Researcher: The nanobody covers a largely positively charged patch of helices and an adjoining loop on its target, a helix-turn-helix transcriptional regulator from Rhodococcus.

Target sequence: MAADNIRMTPAVQAVLTLLLRHPEKEIYGYRVMDALGYSSGKTYRILARLTGANWLVRHDPGVDSVSGKPRVTYSIAPAARTTIKAALADARERERRGSRFRAHGPRLPPSIE

Starting nanobody: EVQLLESGGGEVQPGGSLRLSCAASGFDFENRDMSWYRQAPGKQREWVSTITFLDETKYAESVKGRFTISRDNAKNTLYLQMSSLRAEDTAVYYCATKVYLSLTPSPFSKTDYWGQGTLVTVKP

Predicted complex (target, then binder):
């Protein structure tokens, strides 16, 4: 299964969450890097692994069209959305059950105030 | 524009049940956490329940085992199934969400949105 090939580290989870919640479908890799505060190497290694697993689609400007998209972008592959959400939910559940206990209170929803 | 429209409130006997609905529009509903809050007369608004974009559910201690939050992403609708209702559950119930206004989360990139509320009255 694709989930078995992807280690759901905190960094992988953060990238996937950002892409799922991003208001535009396609995002430049540098926007992911800037939003999460990761190095270029870490960011693009994660993006490449997720693309290789068919969880993301990489959009190349010179390969995909004659039009001048200026840079490579990434998007959540539509066919992988359910798998990605399940993997995220499983990872968060395992961390809740398997991590050492800390003064880690239940998550409360955002306050209106 | 973001809109949240609650419905399903009414009067009910103690021990009774109601199902609240919240119709959502103007944002990417399926990828947002959604919450219910309530406010009884003369009291501060209190959190009731949250369902995350991953369908993880959380409940205030006062409602655990009696209330069930759910969502239907195809209909952009949030639900609250309330059972074993008590007099202290009498309140105006609101659905709520946070919506980010930019590509990255920040204090200036998210805004709280609320519905107008639906009244639930549990008869004495």

What holds them together?

Modeller: The structures and binding effects here are all computed, not measured. Numbering runs sequentially along each chain, without an antibody scheme. Among the nanobody's binding loops, CDR1 reaches target Leu20, Arg21, Arg81 and Lys85. CDR2 lies against target Arg21 and the helix bearing Leu88 and Arg92, while CDR3 meets target His22 and Arg31.

Researcher: Each trial alters the parent sequence, meaning the best design so far. CDR3's Asp112 just grazes target Ile112. Does D112S hurt binding?

Modeller: No, predicted binding is essentially unchanged, so the parent sequence stays. Serine makes the same marginal contact.

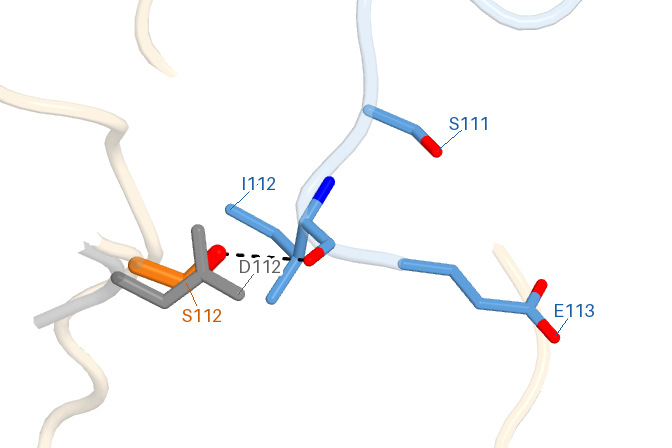
D112S beside target Ser111, Ile112 and Glu113, with the old side chain gray, the new one orange and target residues blue. These views use one predicted model apiece and draw its polar contacts as dashes; a bond that most other predictions lack is treated as absent in the text.

Researcher: CDR1's Arg32 hydrogen-bonds to the backbone of target Arg21, close to its positive charge. Does R32G leave affinity intact?

Modeller: Predicted affinity actually increases, and R32G is kept. Glycine hardly touches Arg21, while binder Asp28 gains a salt bridge to target Lys25 and binder Trp47 meets target Pro110. Relieving the repulsion probably outweighs losing the hydrogen bond.

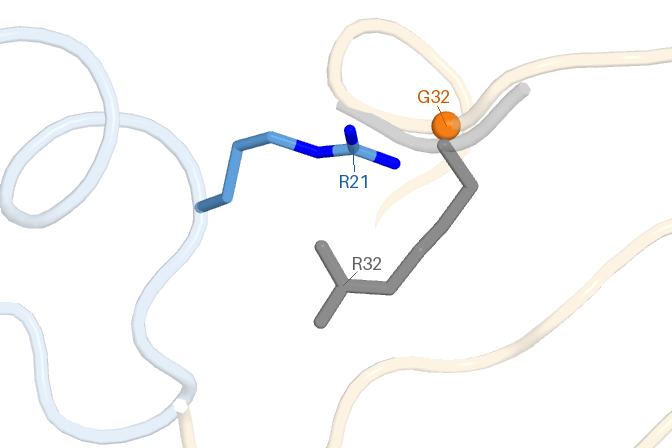
R32G beside target Arg21.

Researcher: CDR3's Pro105 has no lasting target contact. Does P105L outperform the parent sequence?

Modeller: Yes, it is predicted to bind better and carries forward. Leucine makes no steady contact either, but binder Ser102 and the backbone of Leu103 gain hydrogen bonds to target Glu24. Removing proline's constraint may let the loop settle differently.

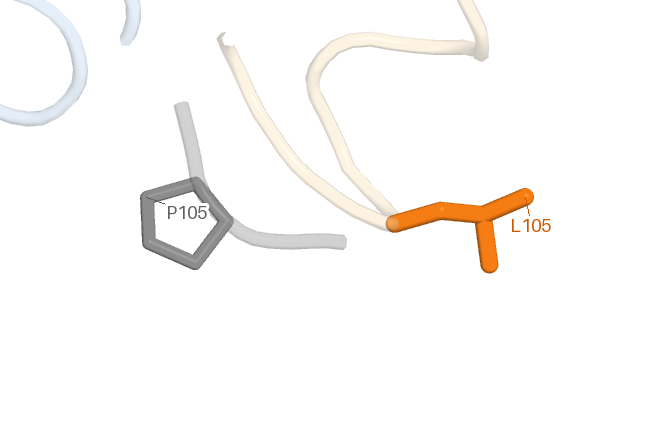
P105L, with the old binder overlaid on the new pose and no target residue close enough to draw.

Researcher: The backbone of CDR1's Glu30 hydrogen-bonds to target Lys85, and binder Asp112 now lacks a steady partner. Does E30D+D112S hurt binding?

Modeller: No, it helps in the prediction, and both changes are kept. Asp30 retains the backbone bond and Ser112 stays unengaged, so the contacts don't explain the gain.

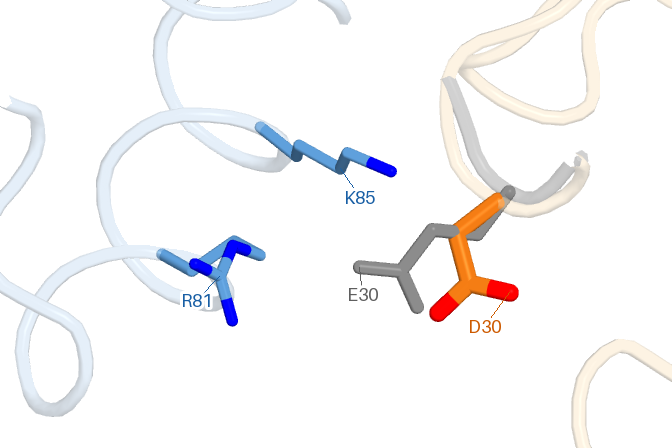
E30D beside target Arg81 and Lys85.

Researcher: In CDR2, Phe53 rests against target Thr17 and Arg21, and Leu54 against target Lys85, Leu88, Ala89 and Arg92. Does F53Y+L54G leave affinity intact?

Modeller: No, predicted affinity drops sharply, with no reliable placement of the nanobody. Losing leucine's hydrophobic bulk, adding a hydroxyl to the ring, or both could be responsible.

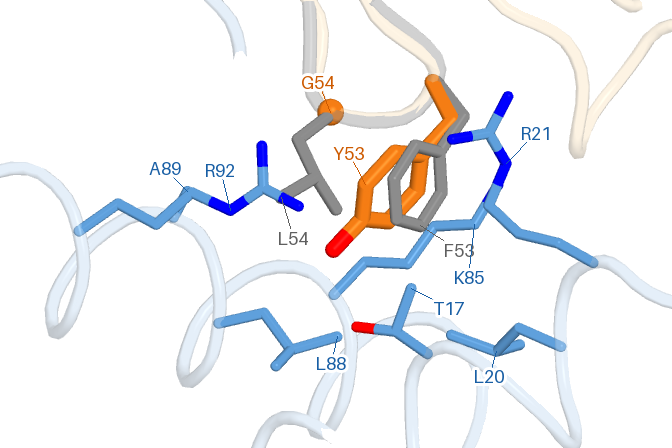
F53Y+L54G overlaid on the earlier pose, near target Thr17, Arg21, Leu88 and Arg92.

Researcher: Binder Phe53 has those same partners, and CDR3's Lys98 leans on target Ile112. Does F53W+K98S outperform the parent sequence?

Modeller: No, it is predicted to bind far worse, and its position is uncertain. The larger ring may not fit and serine may lose packing, but this pair cannot separate the effects.

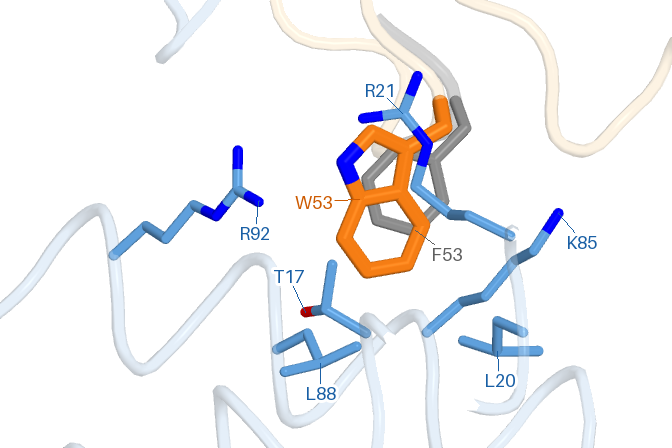
F53W overlaid on the earlier pose, near target Thr17, Leu20 and Arg21.

Researcher: CDR1's Asp28 forms a salt bridge with target Lys25. Does D28V hurt binding?

Modeller: Yes, it hurts predicted binding. Valine touches target Pro23, and binder Asp30 gains salt bridges to target Arg81 and Lys85. However, binder Asn31 loses its bond to Lys85, and CDR3 loses contacts with target His22 and Ala35. The new interactions apparently cannot replace these and the original charge pair.

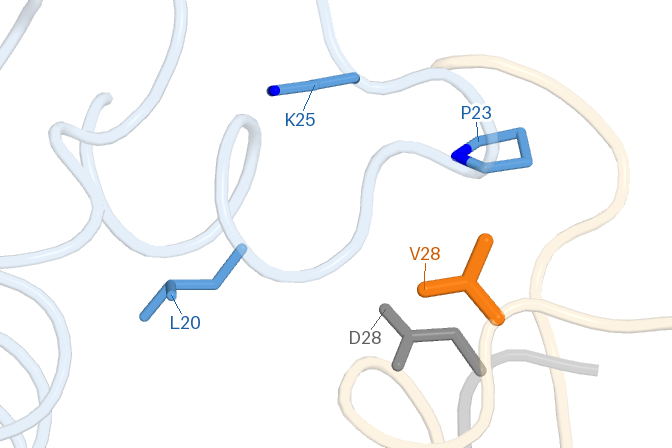
D28V beside target Leu20, Pro23 and Lys25.

Researcher: In CDR3, Tyr100 lies against target Arg21 and His22, and Phe108 against target Ala35. Does Y100V+F108L leave affinity intact?

Modeller: No, computed affinity drops. Val100 touches target Pro23 instead, Leu108 has no stable partner, and CDR3 loses hydrogen bonds to target His22 and Glu24. One or both rings probably brace the loop.

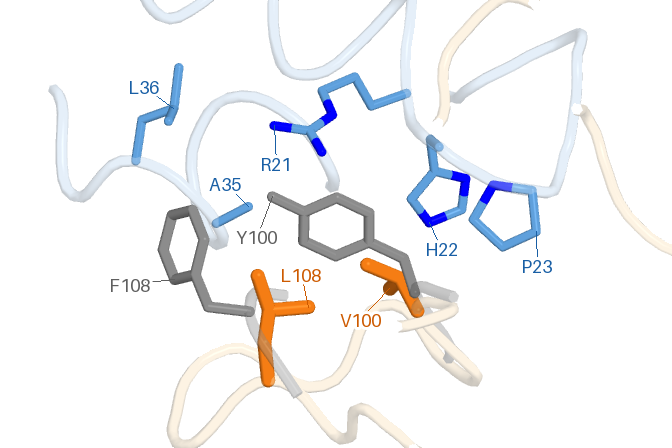
Y100V+F108L beside target Arg21, His22, Pro23 and Ala35.

Researcher: CDR3's Ser112 makes no persistent target contact. Does S112T outperform the parent sequence?

Modeller: No, it underperforms in the prediction. Threonine also lacks a partner, yet the nanobody shifts. Its branched side chain might disturb the loop's base, though no direct contact explains the loss.

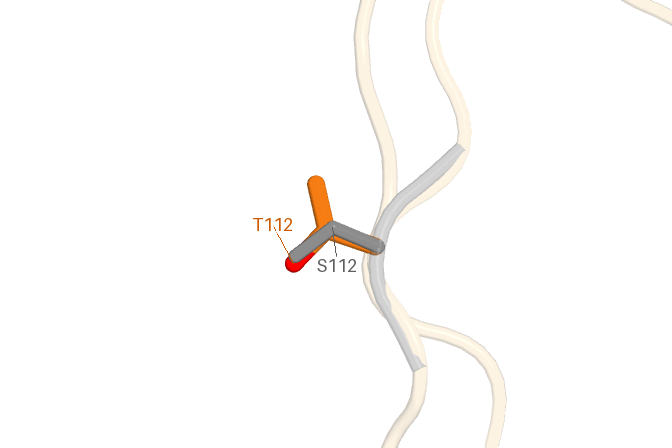
S112T, with the old binder overlaid on the new pose and no target residue close enough to draw.

Researcher: Binder Gly32 brushes target Arg21, and CDR3's Ser102 hydrogen-bonds to target Glu24. Does G32Q+S102G hurt binding?

Modeller: Yes, modelled binding weakens. Gln32 bonds to the backbone of target Arg21, while Gly102 only skims target His22 and Pro23. Losing serine's hydroxyl is a plausible cause, but glutamine may contribute.

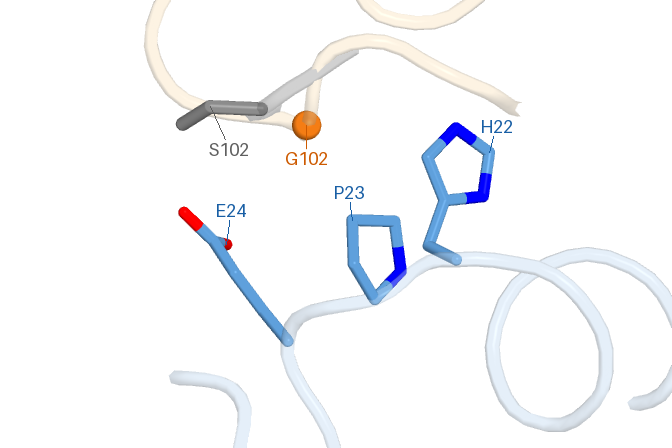
S102G beside target His22, Pro23 and Glu24.

Researcher: S102Y alone replaces that partner of target Glu24. Does it leave affinity intact?

Modeller: No, predicted affinity falls steeply. Tyrosine finds no lasting contact, the nanobody moves, and binder Tyr100 and Pro107 lose interactions with target His22. A hydroxyl on a bulky ring seems unable to stand in for serine's.

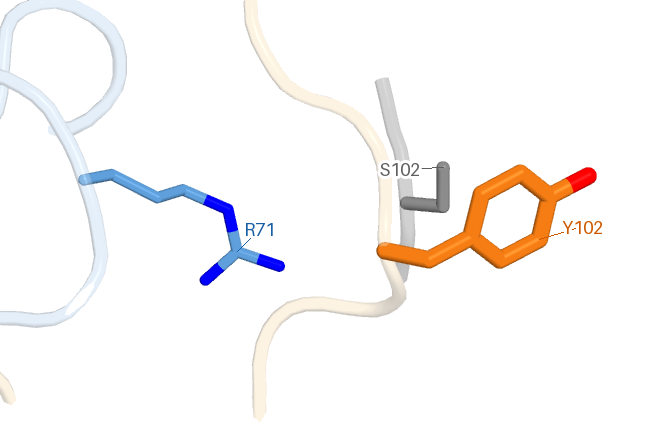
S102Y near target Arg71, with the old binder overlaid on the new pose.

Researcher: CDR3's Lys110 has no regular target partner. Does K110T outperform the parent sequence?

Modeller: No, they are predicted to perform alike, so lysine stays. Threonine is equally unengaged. Contacts appear elsewhere, including a salt bridge from binder Glu56 to target Arg96, without evident benefit.

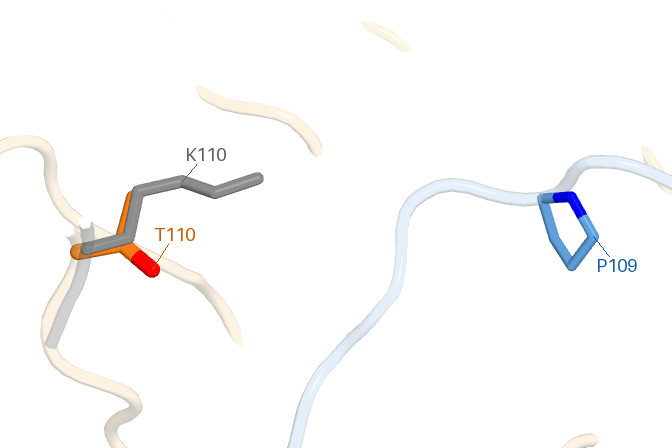
K110T beside target Pro109.

Researcher: Binder Tyr100 meets target Arg21 and His22. CDR3's Leu103 nestles among target Leu18, His22, Glu24 and Ile27, its backbone bonded to Glu24. Does Y100H+L103F hurt binding?

Modeller: Yes, predicted binding suffers greatly. The nanobody shifts, His100 meets target Tyr30, Phe103 has no steady contact, and CDR3's bonds to target His22 and Glu24 disappear. Phenylalanine may overfill leucine's niche, although histidine could also unsettle the loop.

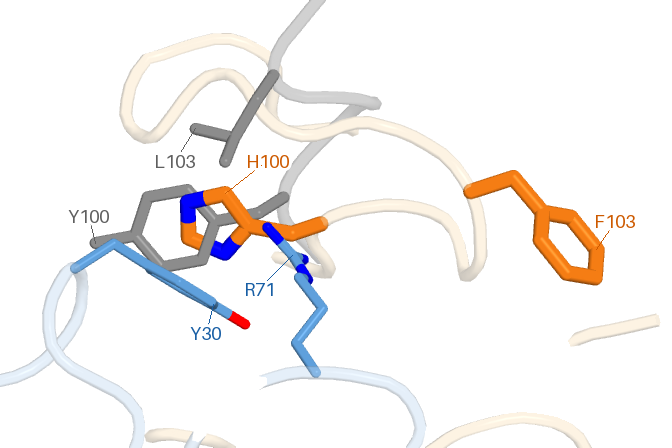
Y100H+L103F near target Tyr30 and Arg71, with the old binder overlaid on the new pose.

Researcher: CDR1's Asn31 sits against target Leu20 and hydrogen-bonds to its backbone, as well as to target Arg21 and Lys85. Does N31S leave affinity intact?

Modeller: No, expected affinity drops. The nanobody repositions, bringing serine to target Tyr28, Arg31 and Lys69. Serine is probably too short to reproduce the amide's bridge between target Leu20 and Lys85.

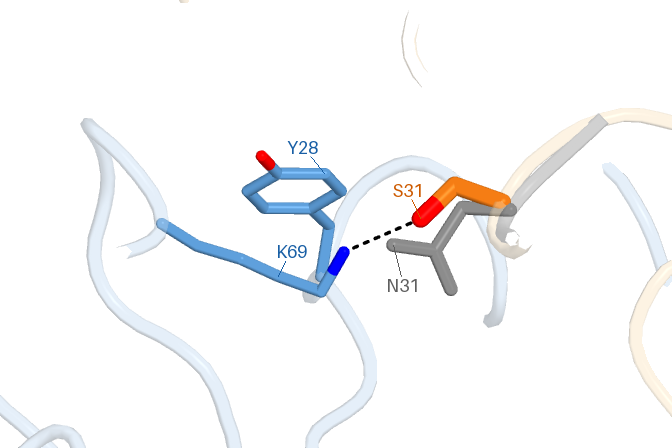
N31S near target Tyr28 and Lys69, with the old binder overlaid on the new pose.

Researcher: Binder Phe53 covers target Thr17 and Arg21, while binder Leu103 fills the niche by target Leu18 and Ile27. Does F53I+L103I outperform the parent sequence?

Modeller: No, it is predicted to bind much worse, with no dependable bound arrangement. Both positions remain hydrophobic, which suggests that shape matters at one or both.

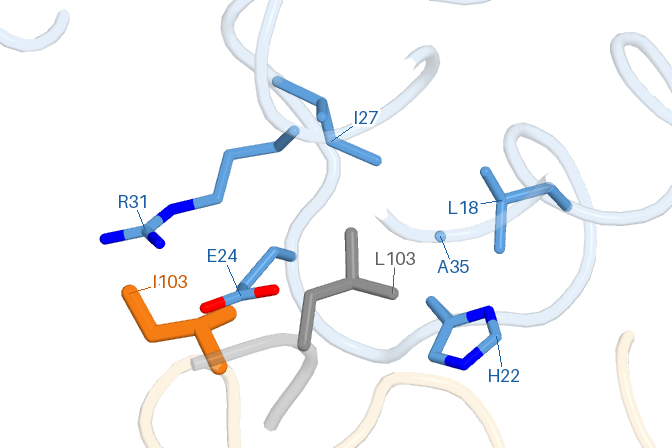
L103I overlaid on the earlier pose, near target Leu18, His22, Glu24 and Ile27.

Researcher: Y100Q removes the CDR3 ring lying against target Arg21 and His22. Does it hurt binding?

Modeller: Yes, it hurts computed binding. Like valine earlier, glutamine touches target Pro23, and CDR3's hydrogen bonds to target His22 and Glu24 vanish. This single change supports the idea that tyrosine positions the loop.

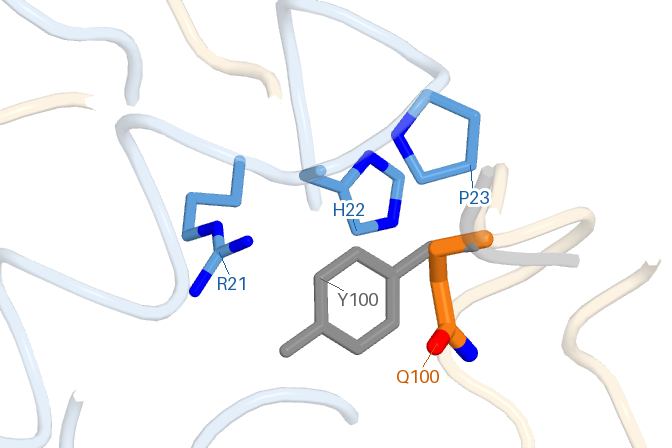
Y100Q beside target Arg21, His22 and Pro23.

Researcher: F53W alone enlarges the CDR2 ring on target Thr17 and Arg21. Does it leave affinity intact?

Modeller: No, predicted affinity plunges, and no trustworthy placement emerges. Tryptophan is therefore damaging even without K98S, perhaps through crowding.

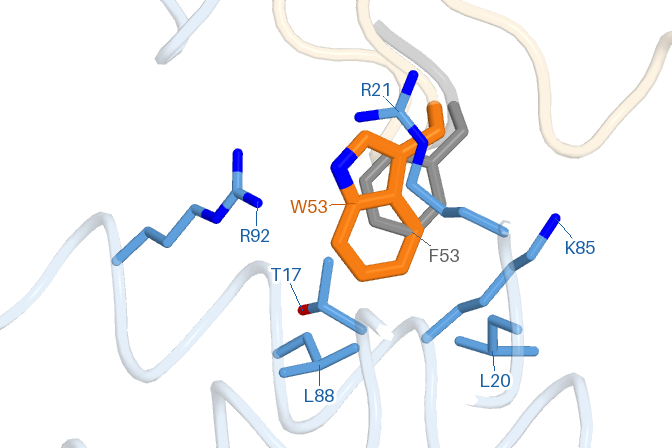
F53W overlaid on the earlier pose, near target Thr17, Arg21 and Leu88.

Researcher: F53Q swaps that ring on target Thr17 and Arg21 for a polar side chain. Does it outperform the parent sequence?

Modeller: No, modelled binding is far weaker, again without a convincing position. With tryptophan also disfavored, the site seems to need a flat, nonpolar group of phenylalanine's size.

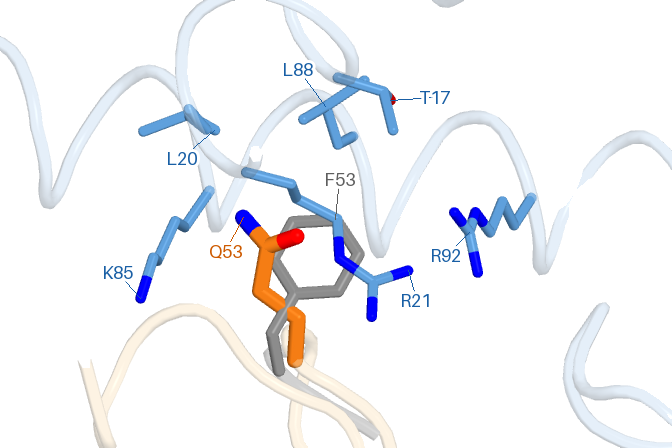
F53Q overlaid on the earlier pose, near target Thr17, Leu20 and Arg21.

Researcher: CDR3's Phe108 rests on target Ala35. Does F108Y hurt binding?

Modeller: Yes, predicted binding declines. Tyrosine hydrogen-bonds to Ala35's backbone, but the nanobody shifts. Accommodating the hydroxyl may cost more than the bond returns.

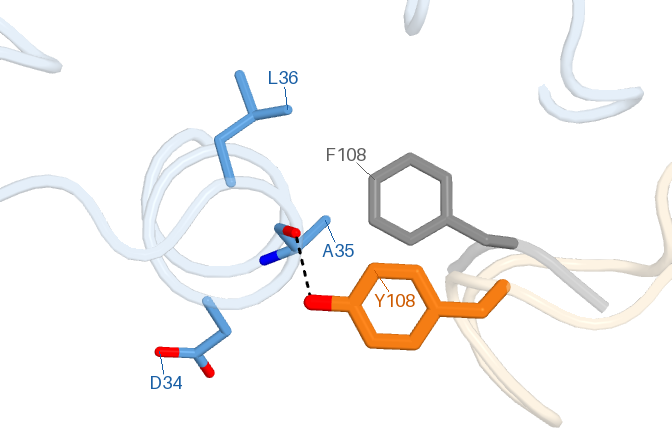
F108Y beside target Asp34, Ala35 and Leu36.

Researcher: Which design is best overall?

Modeller: The one carrying E30D+R32G+P105L+D112S. It is predicted to bind far better than the start, with a confidently modelled interface.

Final sequence: EVQLLESGGGEVQPGGSLRLSCAASGFDFDNGDMSWYRQAPGKQREWVSTITFLDETKYAESVKGRFTISRDNAKNTLYLQMSSLRAEDTAVYYCATKVYLSLTLSPFSKTSYWGQGTLVTVKP

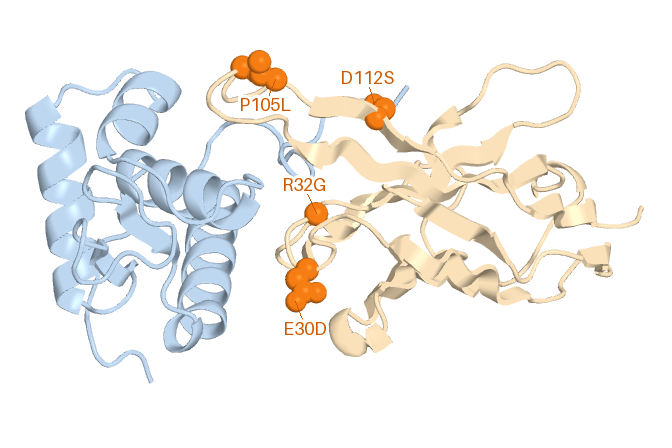
The final complex, with the target pale blue, the binder pale orange and side chains that differ from the start as orange spheres.

Researcher: What does this target want from a binder?

Modeller: The predictions favor acidic side chains facing its basic ones: binder Asp28, Asp33 and Glu56 pair with target Lys25, Arg21 and Arg92 respectively, though only Asp28 is tested. They prefer glycine to arginine at binder position 32, and an amide at 31 to link target Leu20 and Lys85.

For packing, they favor binder Phe53 against target Thr17 and Arg21, Tyr100 against target Arg21 and His22, and Phe108 against target Ala35. Binder Leu54 and Leu103 supply broad hydrophobic contact, although neither is changed alone. CDR3 does best with small, polar Ser102 facing target Glu24, and with Leu105 and Ser112, which may shape the loop indirectly.

They argue against positive charge beside target Arg21, resizing the binder's ring at 53, adding bulk at 102, and gaining a hydrogen bond at the expense of the overall fit.